# Fitting a minibinder to an alanine-rich helix of a DinB protein

A single phenylalanine stands among the alanines of one helix in our target, a DinB superfamily protein from Actinomycetes. Nearby lies a patch of leucines bordered by charged residues. An 80-residue helical minibinder was modelled against this surface, and each mutant was built from the best design so far and compared with it. Every structure and outcome here reflects a prediction of the interface, with nothing measured at the bench.

Target sequence: MDEKSALLGYLRDRRADLLAKLDGLGEYDVRRPMTPTGTNLLGLVKHVAYVQLGYLGDVFGRPSGRRYPWDDGGEQDADMWAAPGESRADVLELYAFSAAHADATVGALPLDAVGEVPWWRAERRHPTLHTVLVHLGVEVARHAGHADVLRELIDGSAGMSPANSNLPERTAEEWAAFRERVEAAARQAAGTPPPSGAAPGDG

Starting binder: GLTDDELDDLFEGFRDLFMSVYRAFGRDDDDDEDLIRILIAMYPAFRAAYFDDDDDDDDEENAARFDEWFEEFAASFFAR

Structure prediction before any mutation:
């Protein structure tokens, strides 16, 4: 397997990992904010779609023809959530299109092709395709990891990918016991007295 | 032009991407119009990426092979 094929393979795997976290969830659960800054599963998918269009499209002179949500005075965070007028299918179409367009860019160019990233610092503004693939692969992997945690918080479904969870097999009771051990260790290390044992959710 | 192995990787990549998207819909399988829209978005992007050199005879032959594969894939999927 050559270097370009390896890098693209890792990127494709992370795309699939992220997307798999939507499987089986209804509209509220895929959209609802899970952190104080509004991070949500469908928004992560939308965000990665636009990141792909930029890095593996515009950066290499291959515009997709798609408009970005912040164009013409849109909000800066418009790519981080699906507005009420955007269906789940709309976001998934965008993701599929962006992945196909990104792969087309990778297929059309050698690893040493030079692009332009206007928002990077001037000394790094003209990276190779190789550099951009590493950068994007890391970014998508990071967002897939965010989605892993969000999915677990929503319904307890855990694991890195559908085929390979990278977690020990445990019953729900064993997971609860492990969680309690972790909590107790954290309190002990901080010098915090153990909870009385009567207050659920005190952590 | 793409080798036969590279073309097979393209077909597998297309199938894998589409199936990942399909699984990301909810549990309702009434989304044929949306799935067709997604295929329409994917197909020309893949085709343009691999077969946009008018002077390359391999590109013309490979585009025909992709078109044939795509038609069979789509027909098989929607005949499920």
């Amino acid at each position: 397997m050559d270097e370009k094929s390896a890098l693209l393979g890792y990127l494709r795997d992370r795309r699939a990992d992220l997307l798999a976290k939507l499987d089986g969830l209804g509209e509220y659960d895929v959209r609802r904010p899970m952190t104080p800054t509004g991070t949500n599963l469908l928004g992560l998918v939308k965000h990665v779609a636009y990141v792909q269009l930029g890095y593996l499209g515009d950066v290499f002179g291959r515009p997709s023809g798609r408009r970005y949500p912040w164009d013409d005075g849109g909000e800066q965070d418009a790519d981080m959530w699906a507005a009420p007028g955007e269906s789940r299918a709309d976001v998934l179409e965008l993701y599929a299109f962006s992945a196909a367009h990104a792969d087309a860019t990778v297929g059309a160019l050698p690893l040493d092709a030079v692009g332009e990233v206007p928002w990077w610092r001037a000394e790094r503004r003209h990276p190779t395709l190789h550099t951009v693939l590493v950068h994007l692969g890391v970014e998508v992997a990071r967002h897939a990891g965010h989605a892993d945690v969000l999915r677990e918080l929503i319904d307890g479904s855990a694991g890195m990918s559908p085929a390979n969870s990278n977690l020990p097999e445990r019953t729900a009771e064993e997971w609860a016991a492990f969680r309690e051990r972790v909590e107790a260790a954290a309190r002990q290390a901080a010098g915090t007295p153990p909870p009385s044992g009567a207050a659920p959710g005190d952590g | 032009g793409l080798t036969d192995d590279e073309l097979d990787d393209l077909f597998e990549g297309f199938r894998d991407l589409f199936m990942s998207v399909y699984r990301a819909f909810g549990r309702d399988d009434d989304d044929d119009e949306d799935l067709i829209r997604i295929l329409i978005a994917m197909y020309p992007a893949f085709r343009a990426a691999y077969f946009d050199d008018d002077d390359d005879d391999d590109d013309e032959e490979n585009a025909a092979r992709f078109d044939e594969w795509f038609e069979e894939f789509a027909a098989s999927f929607f005949a499920r």

At the start, the binder's first helix and the following loop covered target Leu19 and Leu92. Its second helix ran along target Phe97, Ala100 and Ala104, and binder Arg37 formed a salt bridge with target Asp90.

## 1. Ser20→Leu and Gly26→Ile

Ser20→Leu in the binder's first helix and Gly26→Ile in its loop came out far behind in the prediction. Serine had only grazed target Ala16 and Leu19, and glycine target Leu25 and Arg88. The mutant could not be placed reliably and was dropped. Crowding is plausible, but neither substitution can be singled out.

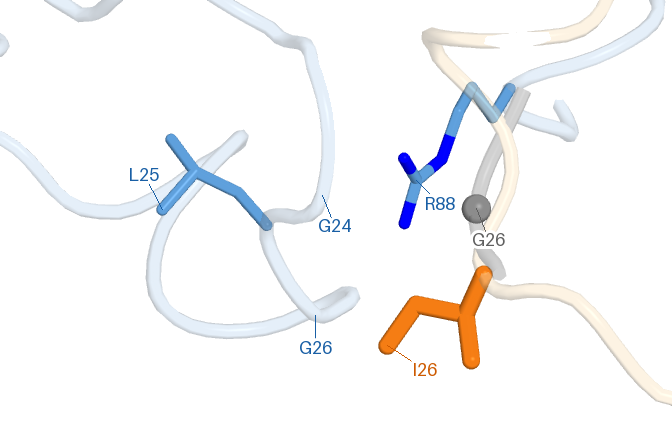
Gly26→Ile near target Leu25 and Arg88, with the old residue in gray, the new in orange and the target's residues in blue. Throughout, dashed lines are the polar contacts of just the one model drawn; only those that persist from model to model count as bonds in the text.

## 2. Phe25→Leu and Gly26→Pro

The calculation favored the loop pair Phe25→Leu and Gly26→Pro, and both were carried forward. Leucine kept phenylalanine's contacts with target Ala89 and Leu92, while proline settled against target Arg88. Binder Val21 reached target Leu92, and binder Ala24 gained a backbone hydrogen bond to target Asp23, though binder Arg37 left target Glu93. Proline may stiffen the loop usefully, but the credit belongs to the pair.

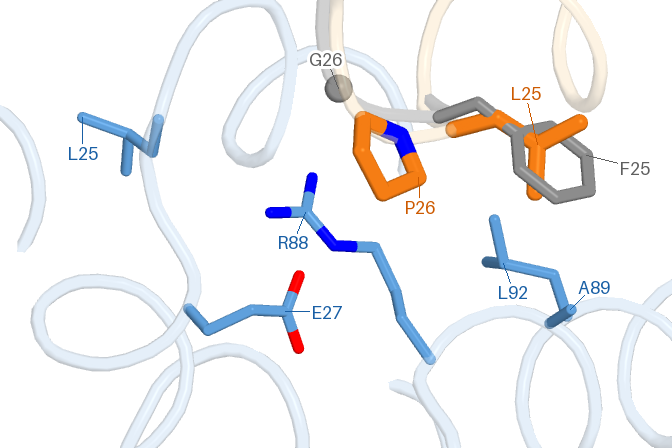
Phe25→Leu and Gly26→Pro beside target Arg88, Ala89 and Leu92.

## 3. Pro26→Asp and Ala49→Tyr

Pro26→Asp, combined with Ala49→Tyr in the second helix, finished level in silico and was not kept. Aspartate still lay against target Arg88 but brought its negative charge close to target Glu27. Tyrosine extended alanine's contact with target Ala104 to Asp103 and Gly107. Repulsion and extra packing may have cancelled out.

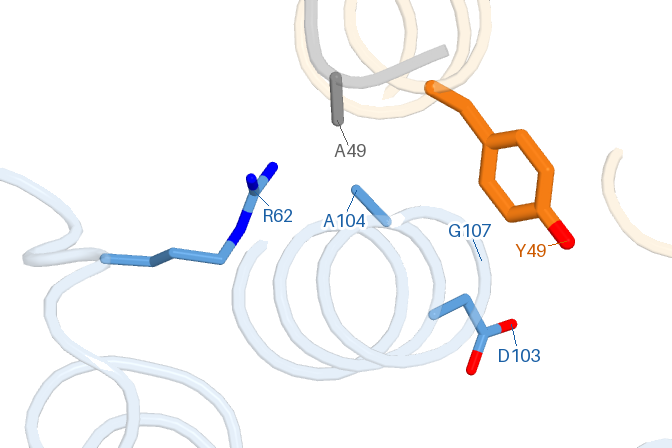
Ala49→Tyr with target Asp103, Ala104 and Gly107.

## 4. Pro26→Glu

On its own, Pro26→Glu underperformed in silico. Proline had rested on target Arg88, whereas glutamate found no lasting partner, despite arginine's opposite charge. A compact, rigid residue probably suits this loop better than a long, flexible acid, and proline stayed.

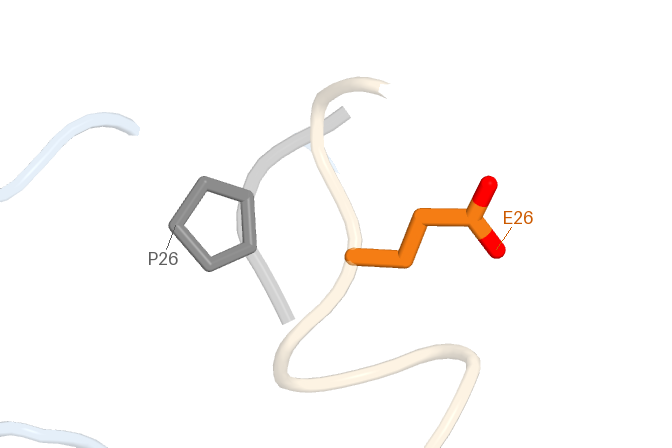
Pro26→Glu, with the old binder laid onto the new pose.

## 5. Ala49→Gly

Ala49→Gly came out ahead in the prediction and joined the best design so far. Alanine had sat against target Ala104, while glycine merely brushed it, along with Arg62 and Ala108. One turn away, binder Ala45 gained contact with target Phe97. Removing the methyl group may have let the second helix settle differently.

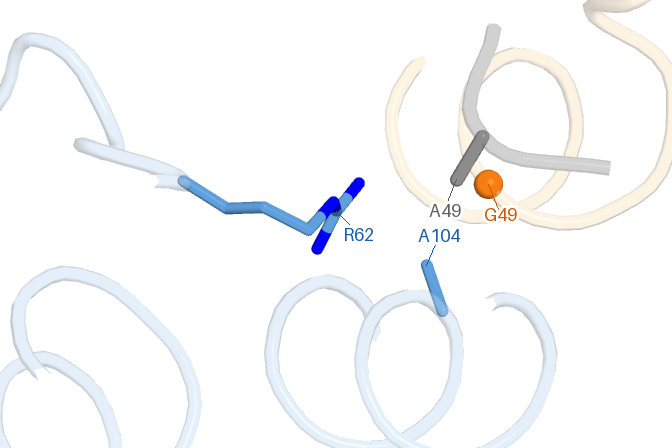
Ala49→Gly near target Arg62 and Ala104.

## 6. Asp9→Gly

The calculation was indifferent to Asp9→Gly in the first helix, so aspartate remained. Both residues only skimmed target Arg12, which suggests that the opposite charges had been contributing little.

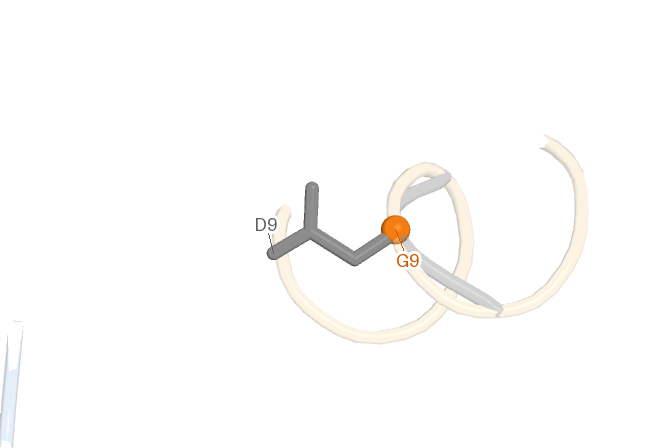
Asp9→Gly on the binder.

## 7. Gly49→Tyr and Tyr50→Gln

Together, Gly49→Tyr and Tyr50→Gln roughly tied with the best design so far and were set aside. Binder Tyr50 had covered target Asp103, Ala104 and Gly107 and hydrogen-bonded to the Asp103 backbone. Glutamine held none of these, but the new tyrosine covered the same residues, and binder Ala45 lost target Phe97. One ring seems to have stood in for the other.

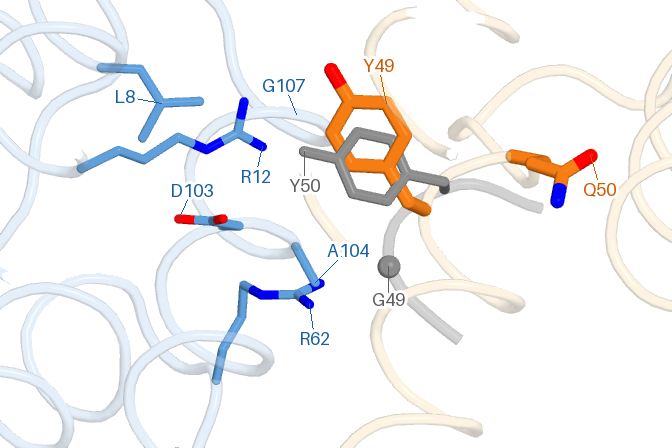
Gly49→Tyr and Tyr50→Gln with target Asp103, Ala104 and Gly107.

## 8. Leu17→Val and Leu25→Tyr

Leu17→Val in the first helix and Leu25→Tyr in the loop were strongly disfavored by the calculation. Binder Leu17 had touched target Ala99, and binder Leu25 target Ala89 and Leu92. No trustworthy arrangement emerged for the mutant, and both leucines stayed. Valine is shorter and less suited to helices, while tyrosine adds a hydroxyl to the ring tolerated earlier; either could be responsible.

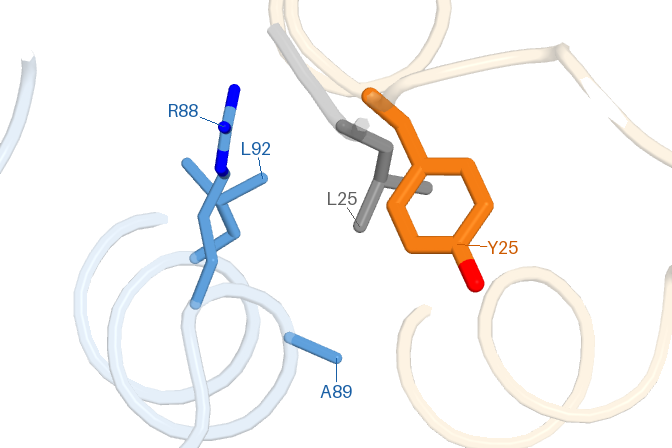
Leu25→Tyr beside target Arg88, Ala89 and Leu92.

## 9. Ala41→Ser

Ala41→Ser, in the second helix, left the prediction essentially unchanged and was not adopted. Serine preserved the contacts with target Glu93 and Phe97 and added a hydrogen bond to Glu93. Such a bond may do little more than replace those both groups would make with water.

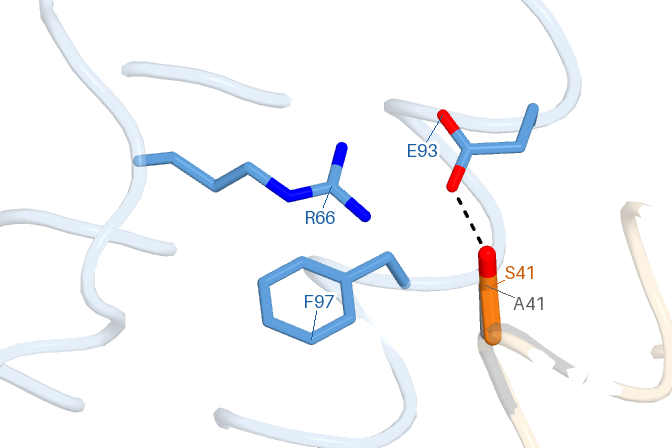
Ala41→Ser with target Arg66, Glu93 and Phe97.

## 10. Ala24→Gln and Leu25→Met

With Ala24→Gln and Leu25→Met, at the end of the first helix, the binder fell far behind in the prediction, and neither was kept. Alanine had nestled among target Leu19, Leu22 and Leu92, with a backbone hydrogen bond to Arg88. Glutamine still touched the leucines and bonded to target Asp23, but the Arg88 bond vanished. Methionine kept leucine's partners. A long polar side chain may fit this hydrophobic patch poorly, although methionine cannot be cleared.

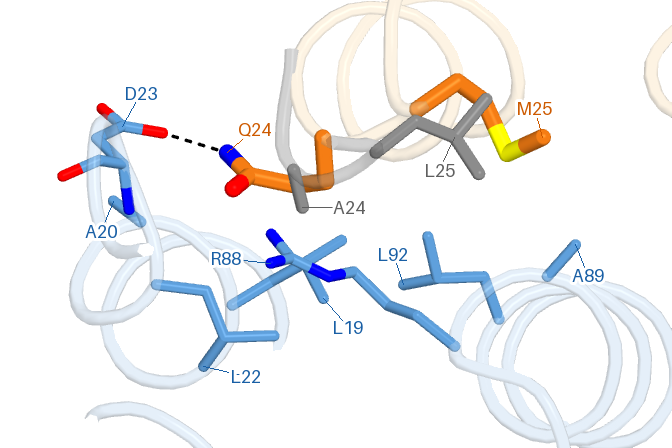
Ala24→Gln and Leu25→Met among target Leu19, Leu22, Asp23, Arg88 and Leu92.

## 11. Ala24→Ser

The calculation disfavored Ala24→Ser, so alanine stayed. Serine retained the backbone bond to target Arg88 and hydrogen-bonded to target Asp23 and the Leu19 backbone. It lost touch with target Leu22 and Leu92, and binder Arg27 left target Gly24. The new bonds perhaps failed to repay the cost of stripping water from a hydroxyl beside leucines.

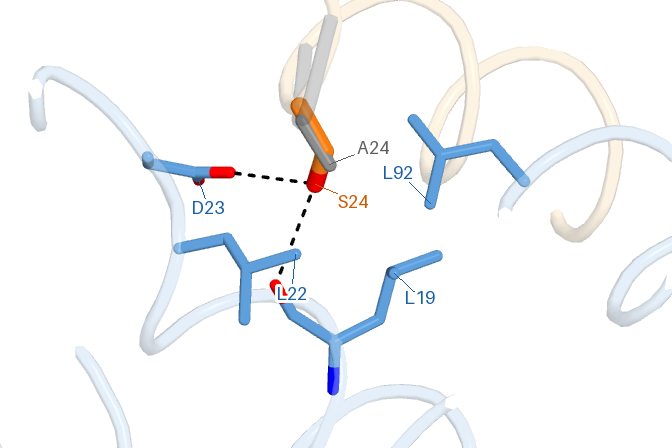
Ala24→Ser with target Leu19, Leu22, Asp23 and Leu92.

## 12. Leu17→Met

Leu17→Met made no real difference in silico and was left behind. Methionine kept leucine's contact with target Ala99 and reached target Arg15, while binder Phe46 slipped off target Ala100. This position appears to accept either hydrophobic side chain.

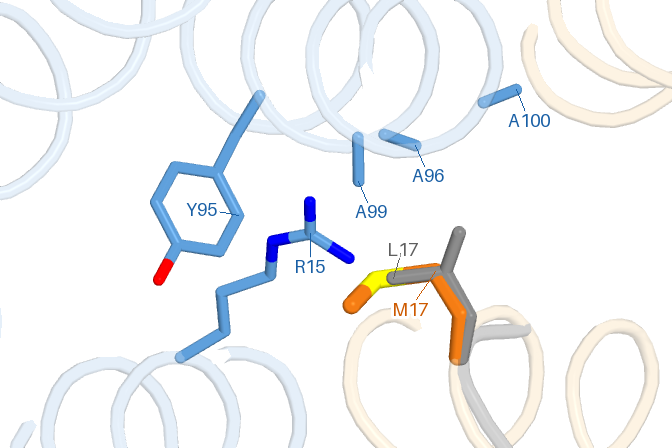
Leu17→Met near target Arg15, Ala96 and Ala99.

## 13. Asp31→Leu

Asp31→Leu, early in the second helix, outperformed the best design so far in silico and was carried forward. Neither residue made a lasting contact with the target. Binder Ala24 even lost target Leu22 and Leu92, and binder Arg27 lost target Gly24, so the contacts do not explain the gain. Leucine might steady the helix in a very acidic stretch of the binder.

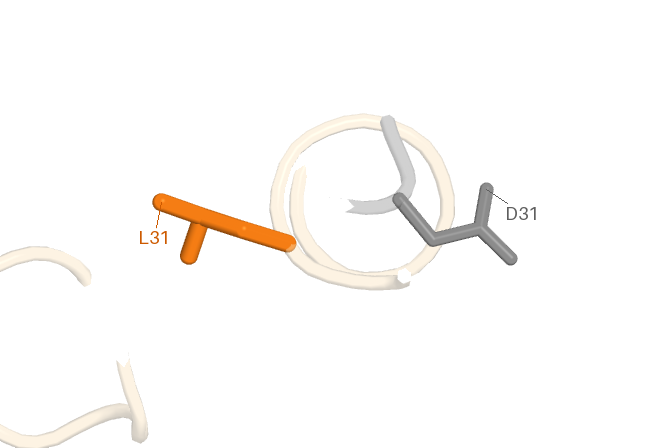
Asp31→Leu on the binder.

## 14. Gly13→Asn

Gly13→Asn in the first helix drew level in the prediction, and glycine was retained. Where glycine had scarcely reached target Arg12, asparagine leaned on it and formed a hydrogen bond. Holding a flexible arginine in place may cost about as much as the bond returns.

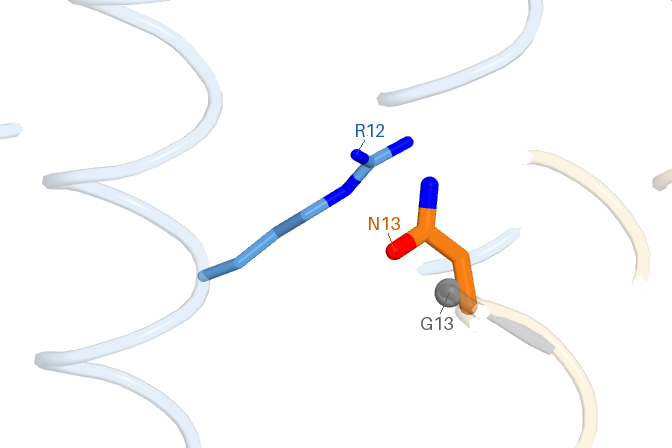
Gly13→Asn beside target Arg12.

## 15. Phe70→Tyr

The calculation showed no preference for or against Phe70→Tyr, which was not kept. Neither ring engaged the target steadily from this third-helix position, so the added hydroxyl presumably had little to offer the interface.

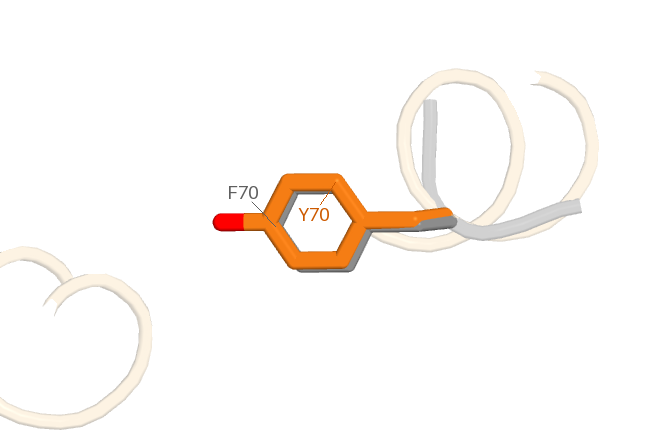
Phe70→Tyr on the binder.

## 16. Gly49→Leu

Gly49→Leu came out behind in the prediction, leaving glycine in place. Leucine pressed on target Ala104, which glycine had only brushed, but binder Tyr50 lost its packing against target Asp103 and Gly107, and binder Ala41 lost target Phe97. Size alone is an unlikely cause, since tyrosine was tolerated here in paired substitutions. Leucine may have displaced its neighbor without covering the same surface.

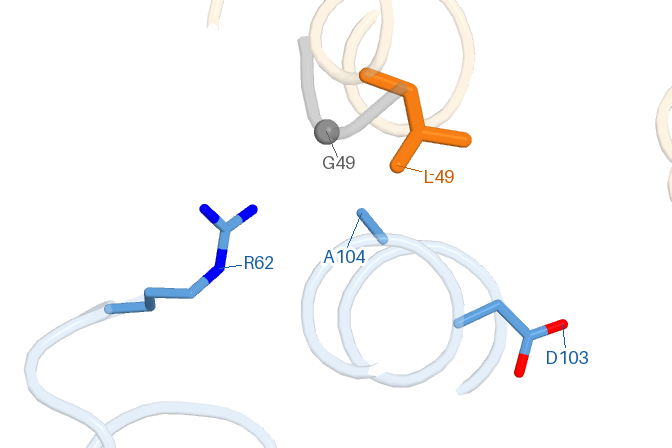
Gly49→Leu with target Arg62, Asp103 and Ala104.

## The final design

The best design overall carried Phe25→Leu, Gly26→Pro, Asp31→Leu and Ala49→Gly. It came out far ahead of the start in the prediction, with a confidently modelled interface.

Final sequence: GLTDDELDDLFEGFRDLFMSVYRALPRDDDLDEDLIRILIAMYPAFRAGYFDDDDDDDDEENAARFDEWFEEFAASFFAR

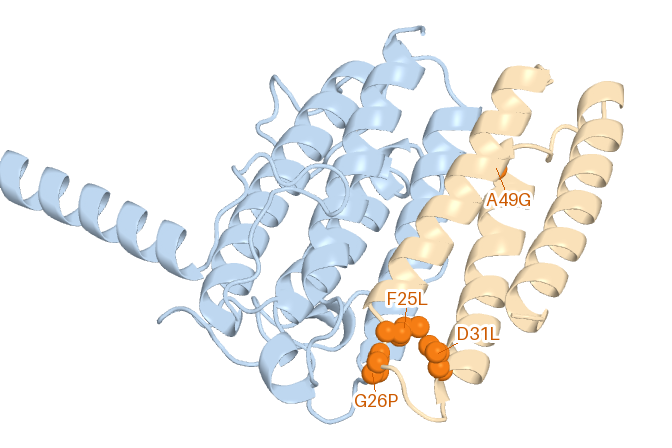
The whole final complex, with the target in pale blue, the binder in pale orange and the side chains that differ from the start as orange spheres.

## What this target wants from a binder

The predictions favor a closely fitting, mostly nonpolar face. Binder Val21, Ala24 and Leu25 cover the patch around target Leu19 and Leu92, with Ala24 making backbone hydrogen bonds to target Asp23 and Arg88. The favored combination is alanine at 24 followed by leucine and proline, while position 17 accepts leucine or methionine.

Along the second helix, binder Ala41 and Ala45 meet target Phe97, and binder Met42 and Phe46 cover target Ala96 and Ala100. Binder Asp34, Ile38 and the Arg37 salt bridge extend this face, although among these residues only Ala41 was varied. Farther along, the calculations favor glycine at 49 over alanine or leucine, with a tyrosine lying across target Asp103, Ala104 and Gly107. They also prefer leucine to aspartate at 31, outside the contact surface.

The predictions argue against polar side chains at binder position 24, glutamate at 26 and leucine at 49, and against pairing Leu20 with Ile26 or Val17 with Tyr25. Added side-chain hydrogen bonds at positions 13, 24 and 41 brought no predicted gain.